# Mutating a minibinder against the deoxyguanosine triphospho-hydrolase inhibitor

The target was the deoxyguanosine triphospho-hydrolase inhibitor: MIGRIYSGNLNDYKDAVARLQEDHDVTVKVESFSYENPAKMCRSSGEVLRVFTRSGHPVASRTFEHSDSDVQINAQTAWLRRVHSDLKHWK

The starting minibinder was: GTFYVDAEVTPDSARIVRQNLADFVERVEARKEGDVVRLMLIYRDGRRSIFEFEARVSRPARMRFEFAEKNGGARLKKPPVLTPLPQ

All structures and binding outcomes here were predicted by computation, and none was measured.

## 1. S49I/F53L

The complex bearing S49I/F53L was predicted to be far looser than that of the starting design, which remained the incumbent. On the binder's fifth strand, S49 had hydrogen-bonded to the backbone of target P58, and F53 had rested against target T63. The mutant could not be placed reliably on the target. A branched isoleucine may have crowded the serine's spot, but either mutation could have been responsible.

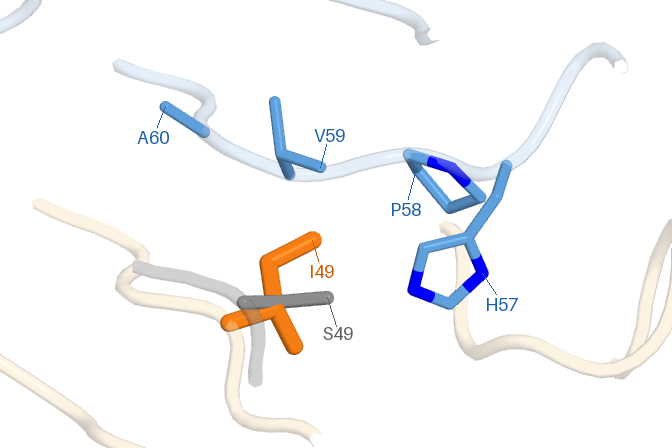
S49I near target H57, P58, V59 and A60, with the old side chain in gray, the new one in orange and target residues in blue. Throughout, dashed lines are the polar contacts of just the one model drawn; the text counts only contacts that most of the models share.

## 2. R75E

Upon R75E, the complex was predicted to form more readily, and this mutant became the incumbent. The arginine, on the binder's seventh strand, had no stable partner, whereas the glutamate grazed target R50. Replacing a positive charge with a negative one near that arginine plausibly helped. Elsewhere, binder E54 gained a backbone hydrogen bond to target T63, while binder V36 lost its contact with target R62.

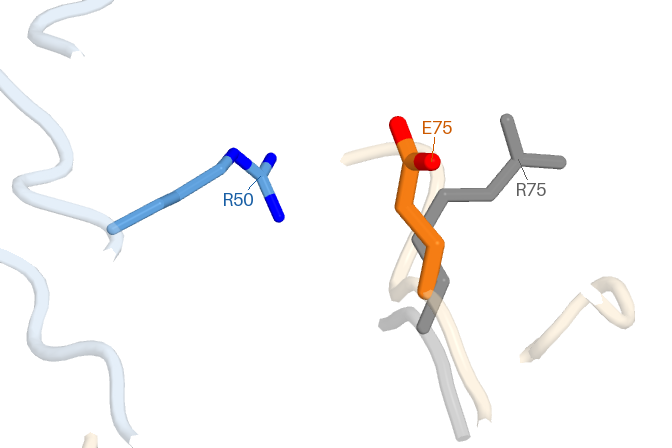
R75E beside target R50.

## 3. F51Y/F53A

When the binder took on F51Y/F53A, its predicted engagement was greatly enhanced, and both mutations were carried forward. Binder residue 51 only brushed target S61 before and after, and the alanine kept little of the phenylalanine's contact with target T63.

Farther away, binder K70 settled against target F52, and binder N71 gained a backbone hydrogen bond to target H57. Binder E54 lost hydrogen bonds but escaped the like charge of target E65. Removing a bulky ring may have let the binder seat differently, though neither mutation was tested alone.

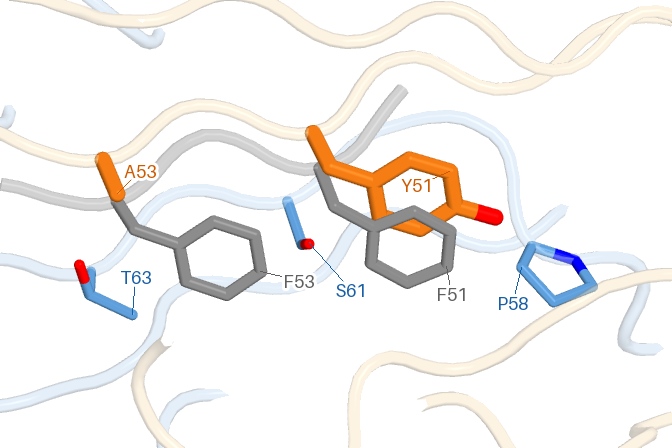
F51Y and F53A with target P58, S61 and T63.

## 4. Y43F/E75P

With Y43F/E75P, predicted affinity fell far below the incumbent's. Binder residue 43 still lay against target H57 without its hydroxyl. Binder E75, which by now formed a salt bridge with target R50, gave way to a proline that offered only a backbone hydrogen bond. Binder R47 and N71 also lost hydrogen bonds. The missing charge and a proline within a strand were plausible causes, but Y43F could have contributed.

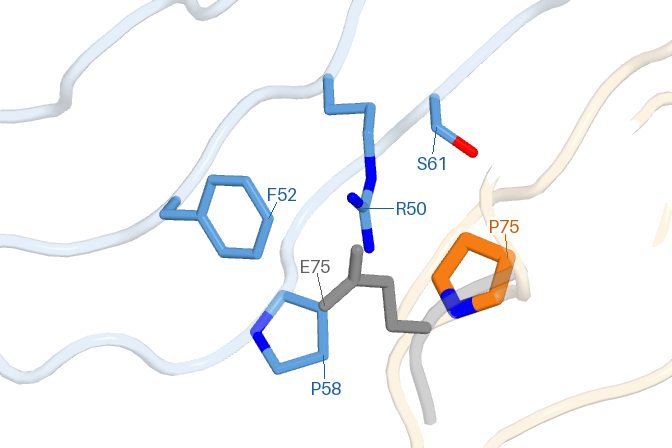
E75P among target R50, F52, P58 and S61.

## 5. K70E/K77I

All told, the K70E/K77I variant was expected to bind more weakly. Binder K70, on the sixth strand, had leaned on target F52, and K77, in a binder loop, had skimmed target R50. Neither replacement held a contact, and binder N71 lost its hydrogen bonds to target G56 and H57. Lysine's long, positively charged side chain probably suited the aromatic ring better than glutamate did.

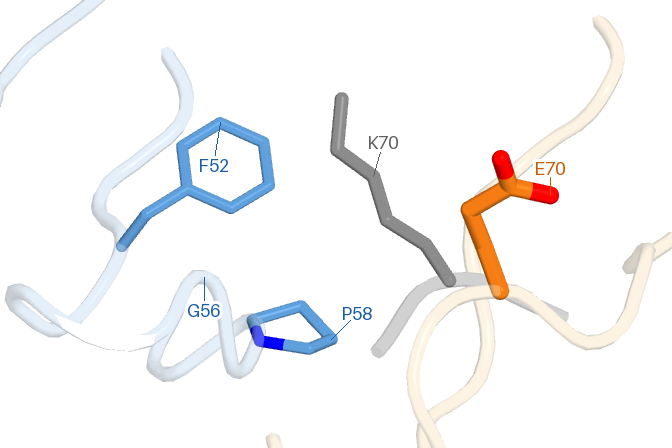
K70E near target F52, G56 and P58.

## 6. I50F/E54W

Checked in silico, I50F/E54W looked like a downgrade. Binder residue 50 kept its backbone pairing with target V59 and S61, and its new ring reached target A60, V83 and W90. At binder position 54, tryptophan lost the glutamate's light contact with target R62 and T63. The added packing brought no net benefit, and the contacts did not reveal which mutation was costly.

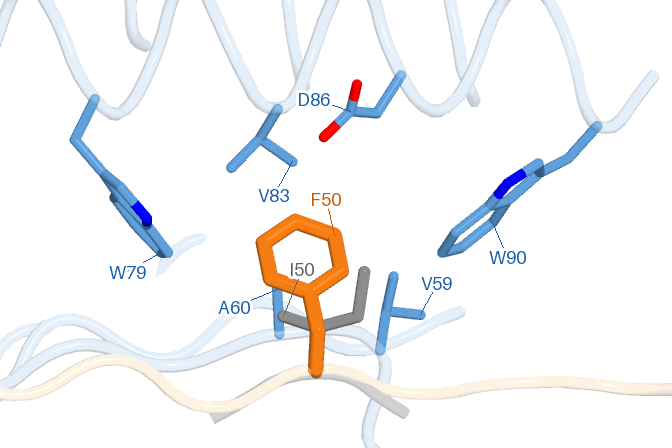
I50F with target V59, A60, W79, V83, D86 and W90.

## 7. R38D/E54V

The modelled complex bearing R38D/E54V was far looser than the incumbent's, with no dependable binding arrangement. R38, on the binder's fourth strand, had lain against R82 of the target helix and formed a salt bridge with target D86. Aspartate would turn that attraction into repulsion, a likely penalty, although the effect of replacing the lightly engaged binder E54 could not be separated out.

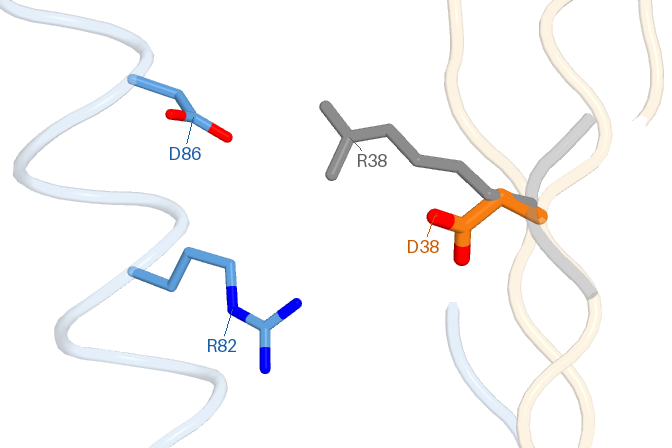
R38D beside target R82 and D86.

## 8. R48W/E75R

Upon R48W/E75R, the complex was computed to form less readily. Binder R48 had rested on target W90. Tryptophan kept that contact, reached target V59 and L87, and made a backbone hydrogen bond to target H57. Meanwhile, the restored binder R75 paired with target E31 but faced the like charge of target R50. Since R75E alone had helped, reversing it probably explained at least part of the loss.

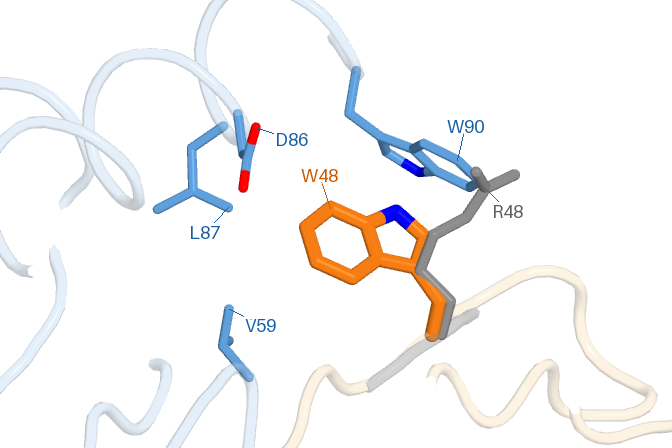
R48W among target V59, D86, L87 and W90.

## 9. R31P

When the binder took on R31P, its predicted engagement was severely impaired. R31, on the binder's third strand, had sat near target R82, so removing its charge might have seemed helpful. But proline lacks the amide hydrogen used in strand pairing and may have distorted the sheet. It made no lasting target contact itself, and binder K70, N71 and E75 all shifted their contacts.

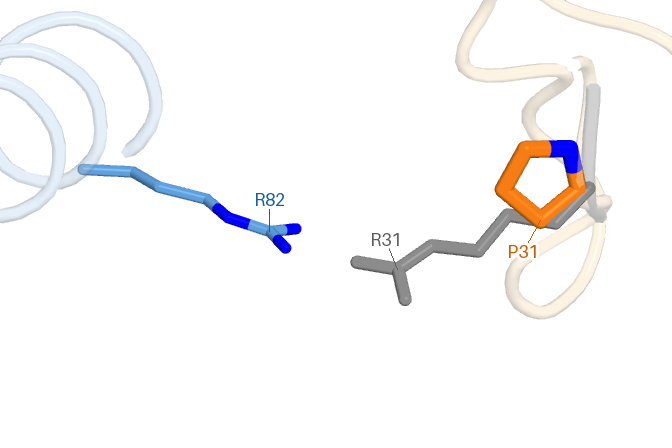
R31P near target R82.

## 10. K70E/N71D

Relative to the incumbent, K70E/N71D lowered the predicted affinity. Binder residue 70 again let go of target F52, and aspartate lost the asparagine's hydrogen bonds to the target loop at G56 and H57. Binder R48 and G72 picked up backbone bonds to target H57, but binder E75 lost its salt bridge. The paired negative charges appeared to suit this patch poorly.

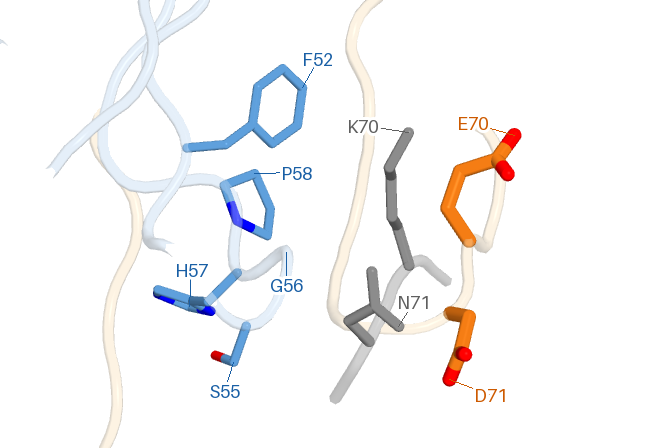
K70E and N71D with target F52, S55, G56, H57 and P58.

## 11. E52Q

Overall, the E52Q variant was predicted to bind more weakly. On the binder's fifth strand, glutamine preserved the backbone pairing with target S61 and T63, the packing against target R62 and the hydrogen bond to target W79. Only the salt bridge to R62 disappeared. Because the two side chains are nearly the same shape, this comparison pointed to the charge itself.

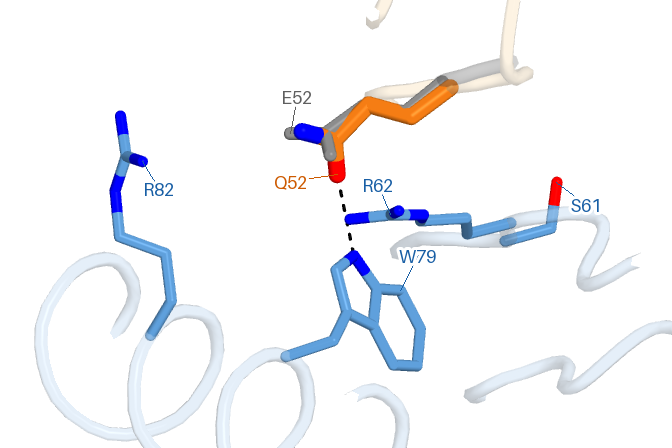
E52Q among target S61, R62, W79 and R82.

## 12. S49F/E54Q

In silico, S49F/E54Q looked like a major downgrade, and no convincing placement emerged. Binder S49 had hydrogen-bonded to the backbone of target P58, whereas binder E54 had been only marginally involved. As with isoleucine, a larger hydrophobic residue at position 49 may not have fitted, though both substitutions came with a second mutation.

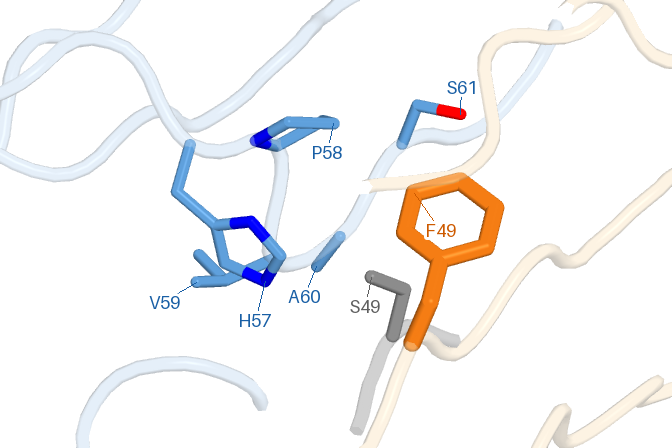
S49F alongside target H57, P58, V59, A60 and S61.

## 13. R38Y/P79Y

The complex bearing R38Y/P79Y was predicted to be looser than the incumbent's. In a binder loop, Y79 retained the proline's contacts with target F33, Y35 and T63 and added a hydrogen bond to target E65. Binder Y38, however, lost the salt bridge to target D86 and only grazed target R82, which switched partners from binder E33 to E52. Losses along the target helix may have outweighed the loop's gain.

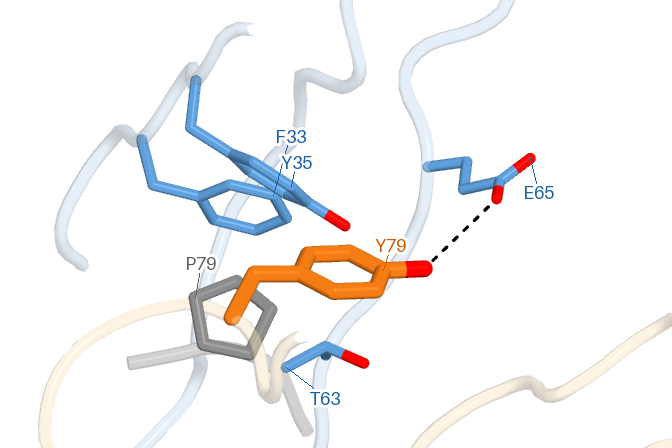
P79Y with target F33, Y35, T63 and E65.

## 14. Y51H/K77Q

Upon Y51H/K77Q, the modelled complex formed more readily, making this mutant the incumbent. Histidine hydrogen-bonded to target S61, which the tyrosine had merely brushed. Binder S49 traded its bond to target P58 for packing against target V59. Glutamine, like the lysine before it, hardly met target R50, but it removed a nearby positive charge. Either mutation could have supplied the gain.

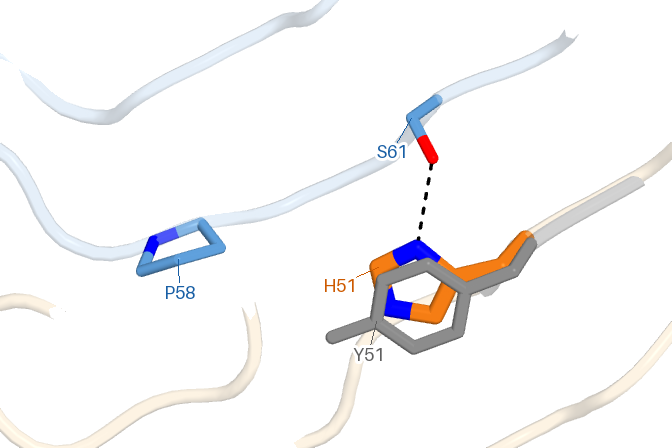
Y51H beside target P58 and S61.

## 15. A53Y/P80Y

Once the binder took on A53Y/P80Y, its expected engagement was impaired. Binder Y53 pressed against target T63 more fully than alanine had, and binder E54 regained hydrogen bonds to target T63 and E65. Binder Y80 lost the proline's faint contact with T63. The result fitted a preference for a small residue at 53, although losing a loop-stiffening proline could also have mattered.

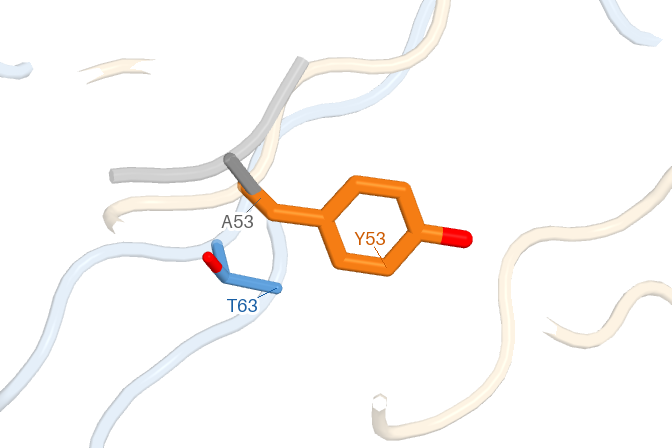
A53Y next to target T63.

## 16. R48I/A74Y

With R48I/A74Y, computed affinity was lower than the incumbent's. Binder residue 48 still rested on target W90, and binder residue 74 still only skimmed target P58. Binder E75 came near the like charge of target E31, but otherwise the contacts offered little explanation.

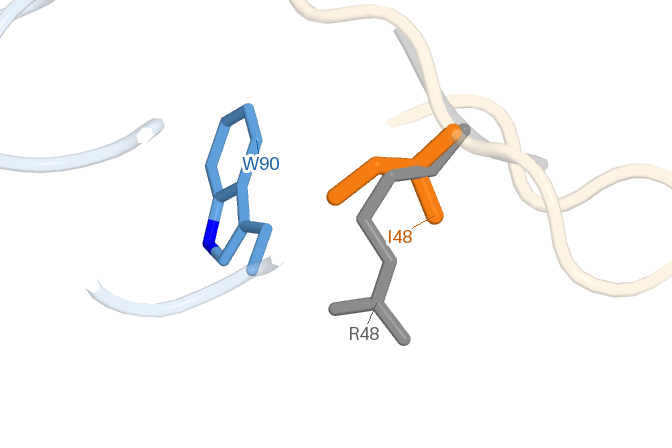
R48I beside target W90.

## 17. V36R/E52L

All told, the V36R/E52L variant was predicted to bind far more weakly. Binder V36 had lain against target R62, and arginine put a like charge there. Binder L52 kept the backbone pairing but lost both the salt bridge to R62 and the hydrogen bond to target W79. The bridge from binder R38 to target D86 also vanished. Both mutations probably made the surface facing R62 less welcoming.

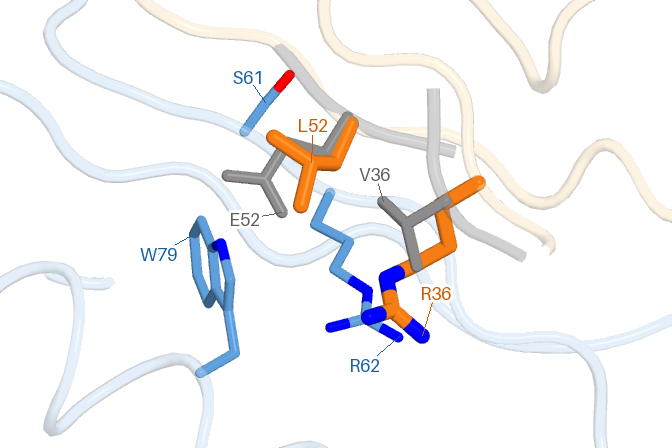
V36R and E52L with target S61, R62 and W79.

## 18. A53P

Checked computationally, A53P looked like a severe downgrade, leaving the binder without a reliable position. The alanine had scarcely met target T63, but it sat next to binder E52, whose backbone paired with the target strand. Proline probably disrupted the geometry needed for that pairing.

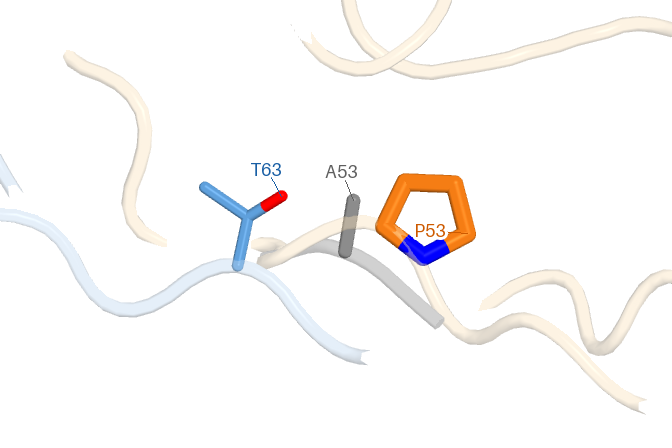
A53P near target T63.

## 19. Q77E

The complex bearing Q77E was predicted to be about as tight as that of the incumbent, which was retained. Both side chains only grazed target R50 from a binder loop. The added negative charge formed no salt bridge, perhaps because this position was too peripheral.

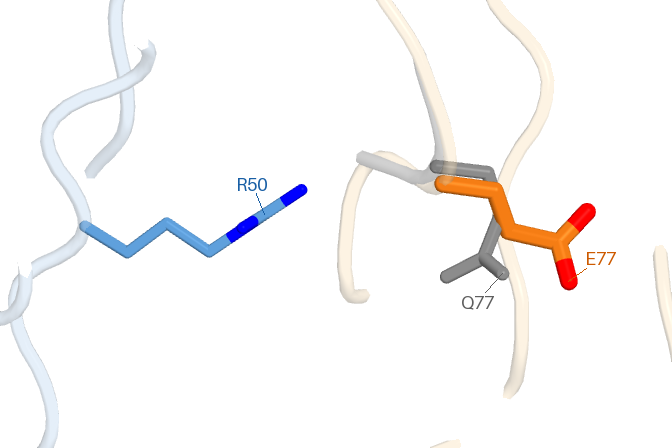
Q77E near target R50.

## What the predictions favored

The best design carried F51H/F53A/R75E/K77Q and was predicted to bind far better than the start: GTFYVDAEVTPDSARIVRQNLADFVERVEARKEGDVVRLMLIYRDGRRSIHEAEARVSRPARMRFEFAEKNGGAELQKPPVLTPLPQ

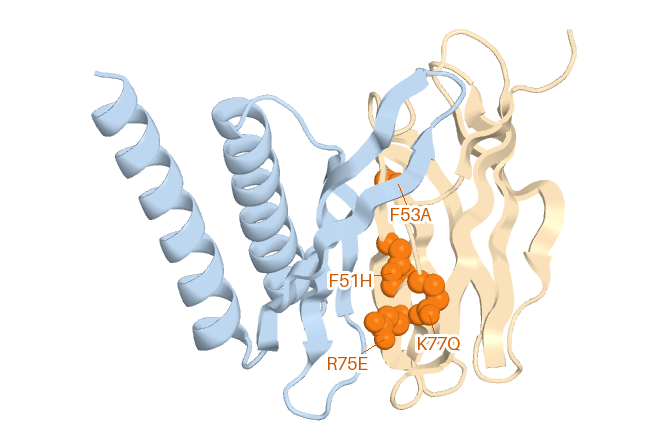
The final complex, with the target in pale blue, the binder in pale orange and side chains that differ from the start as orange spheres.

The predictions favored a binder strand paired with the target's own, joining the backbones of binder I50 and E52 to target V59, S61 and T63. Along that strand, the best combination had small residues at 49 and 53 and a hydrogen-bonding histidine at 51.

They also favored complementary charges around the strand. Single mutations supported glutamate at binder 52, facing target R62, and at binder 75, facing target R50. The final model also paired binder E54 with target R62, binder E33 with target R82, and binder R38 with target D86. At the edges, it kept binder K70 on target F52, binder N71 on target G56, binder Y43 and R47 on target H57, and binder R48 and I50 on target W90.

The predictions disfavored proline in the binder's strands and, on the evidence of paired mutations, bulk at 49, acidic residues at 38, 70 and 71, and positive charge facing target R62. Mutants that added contacts through larger aromatic rings still fell behind, so the favored approach was to preserve strand pairing and matched charges before adding bulk.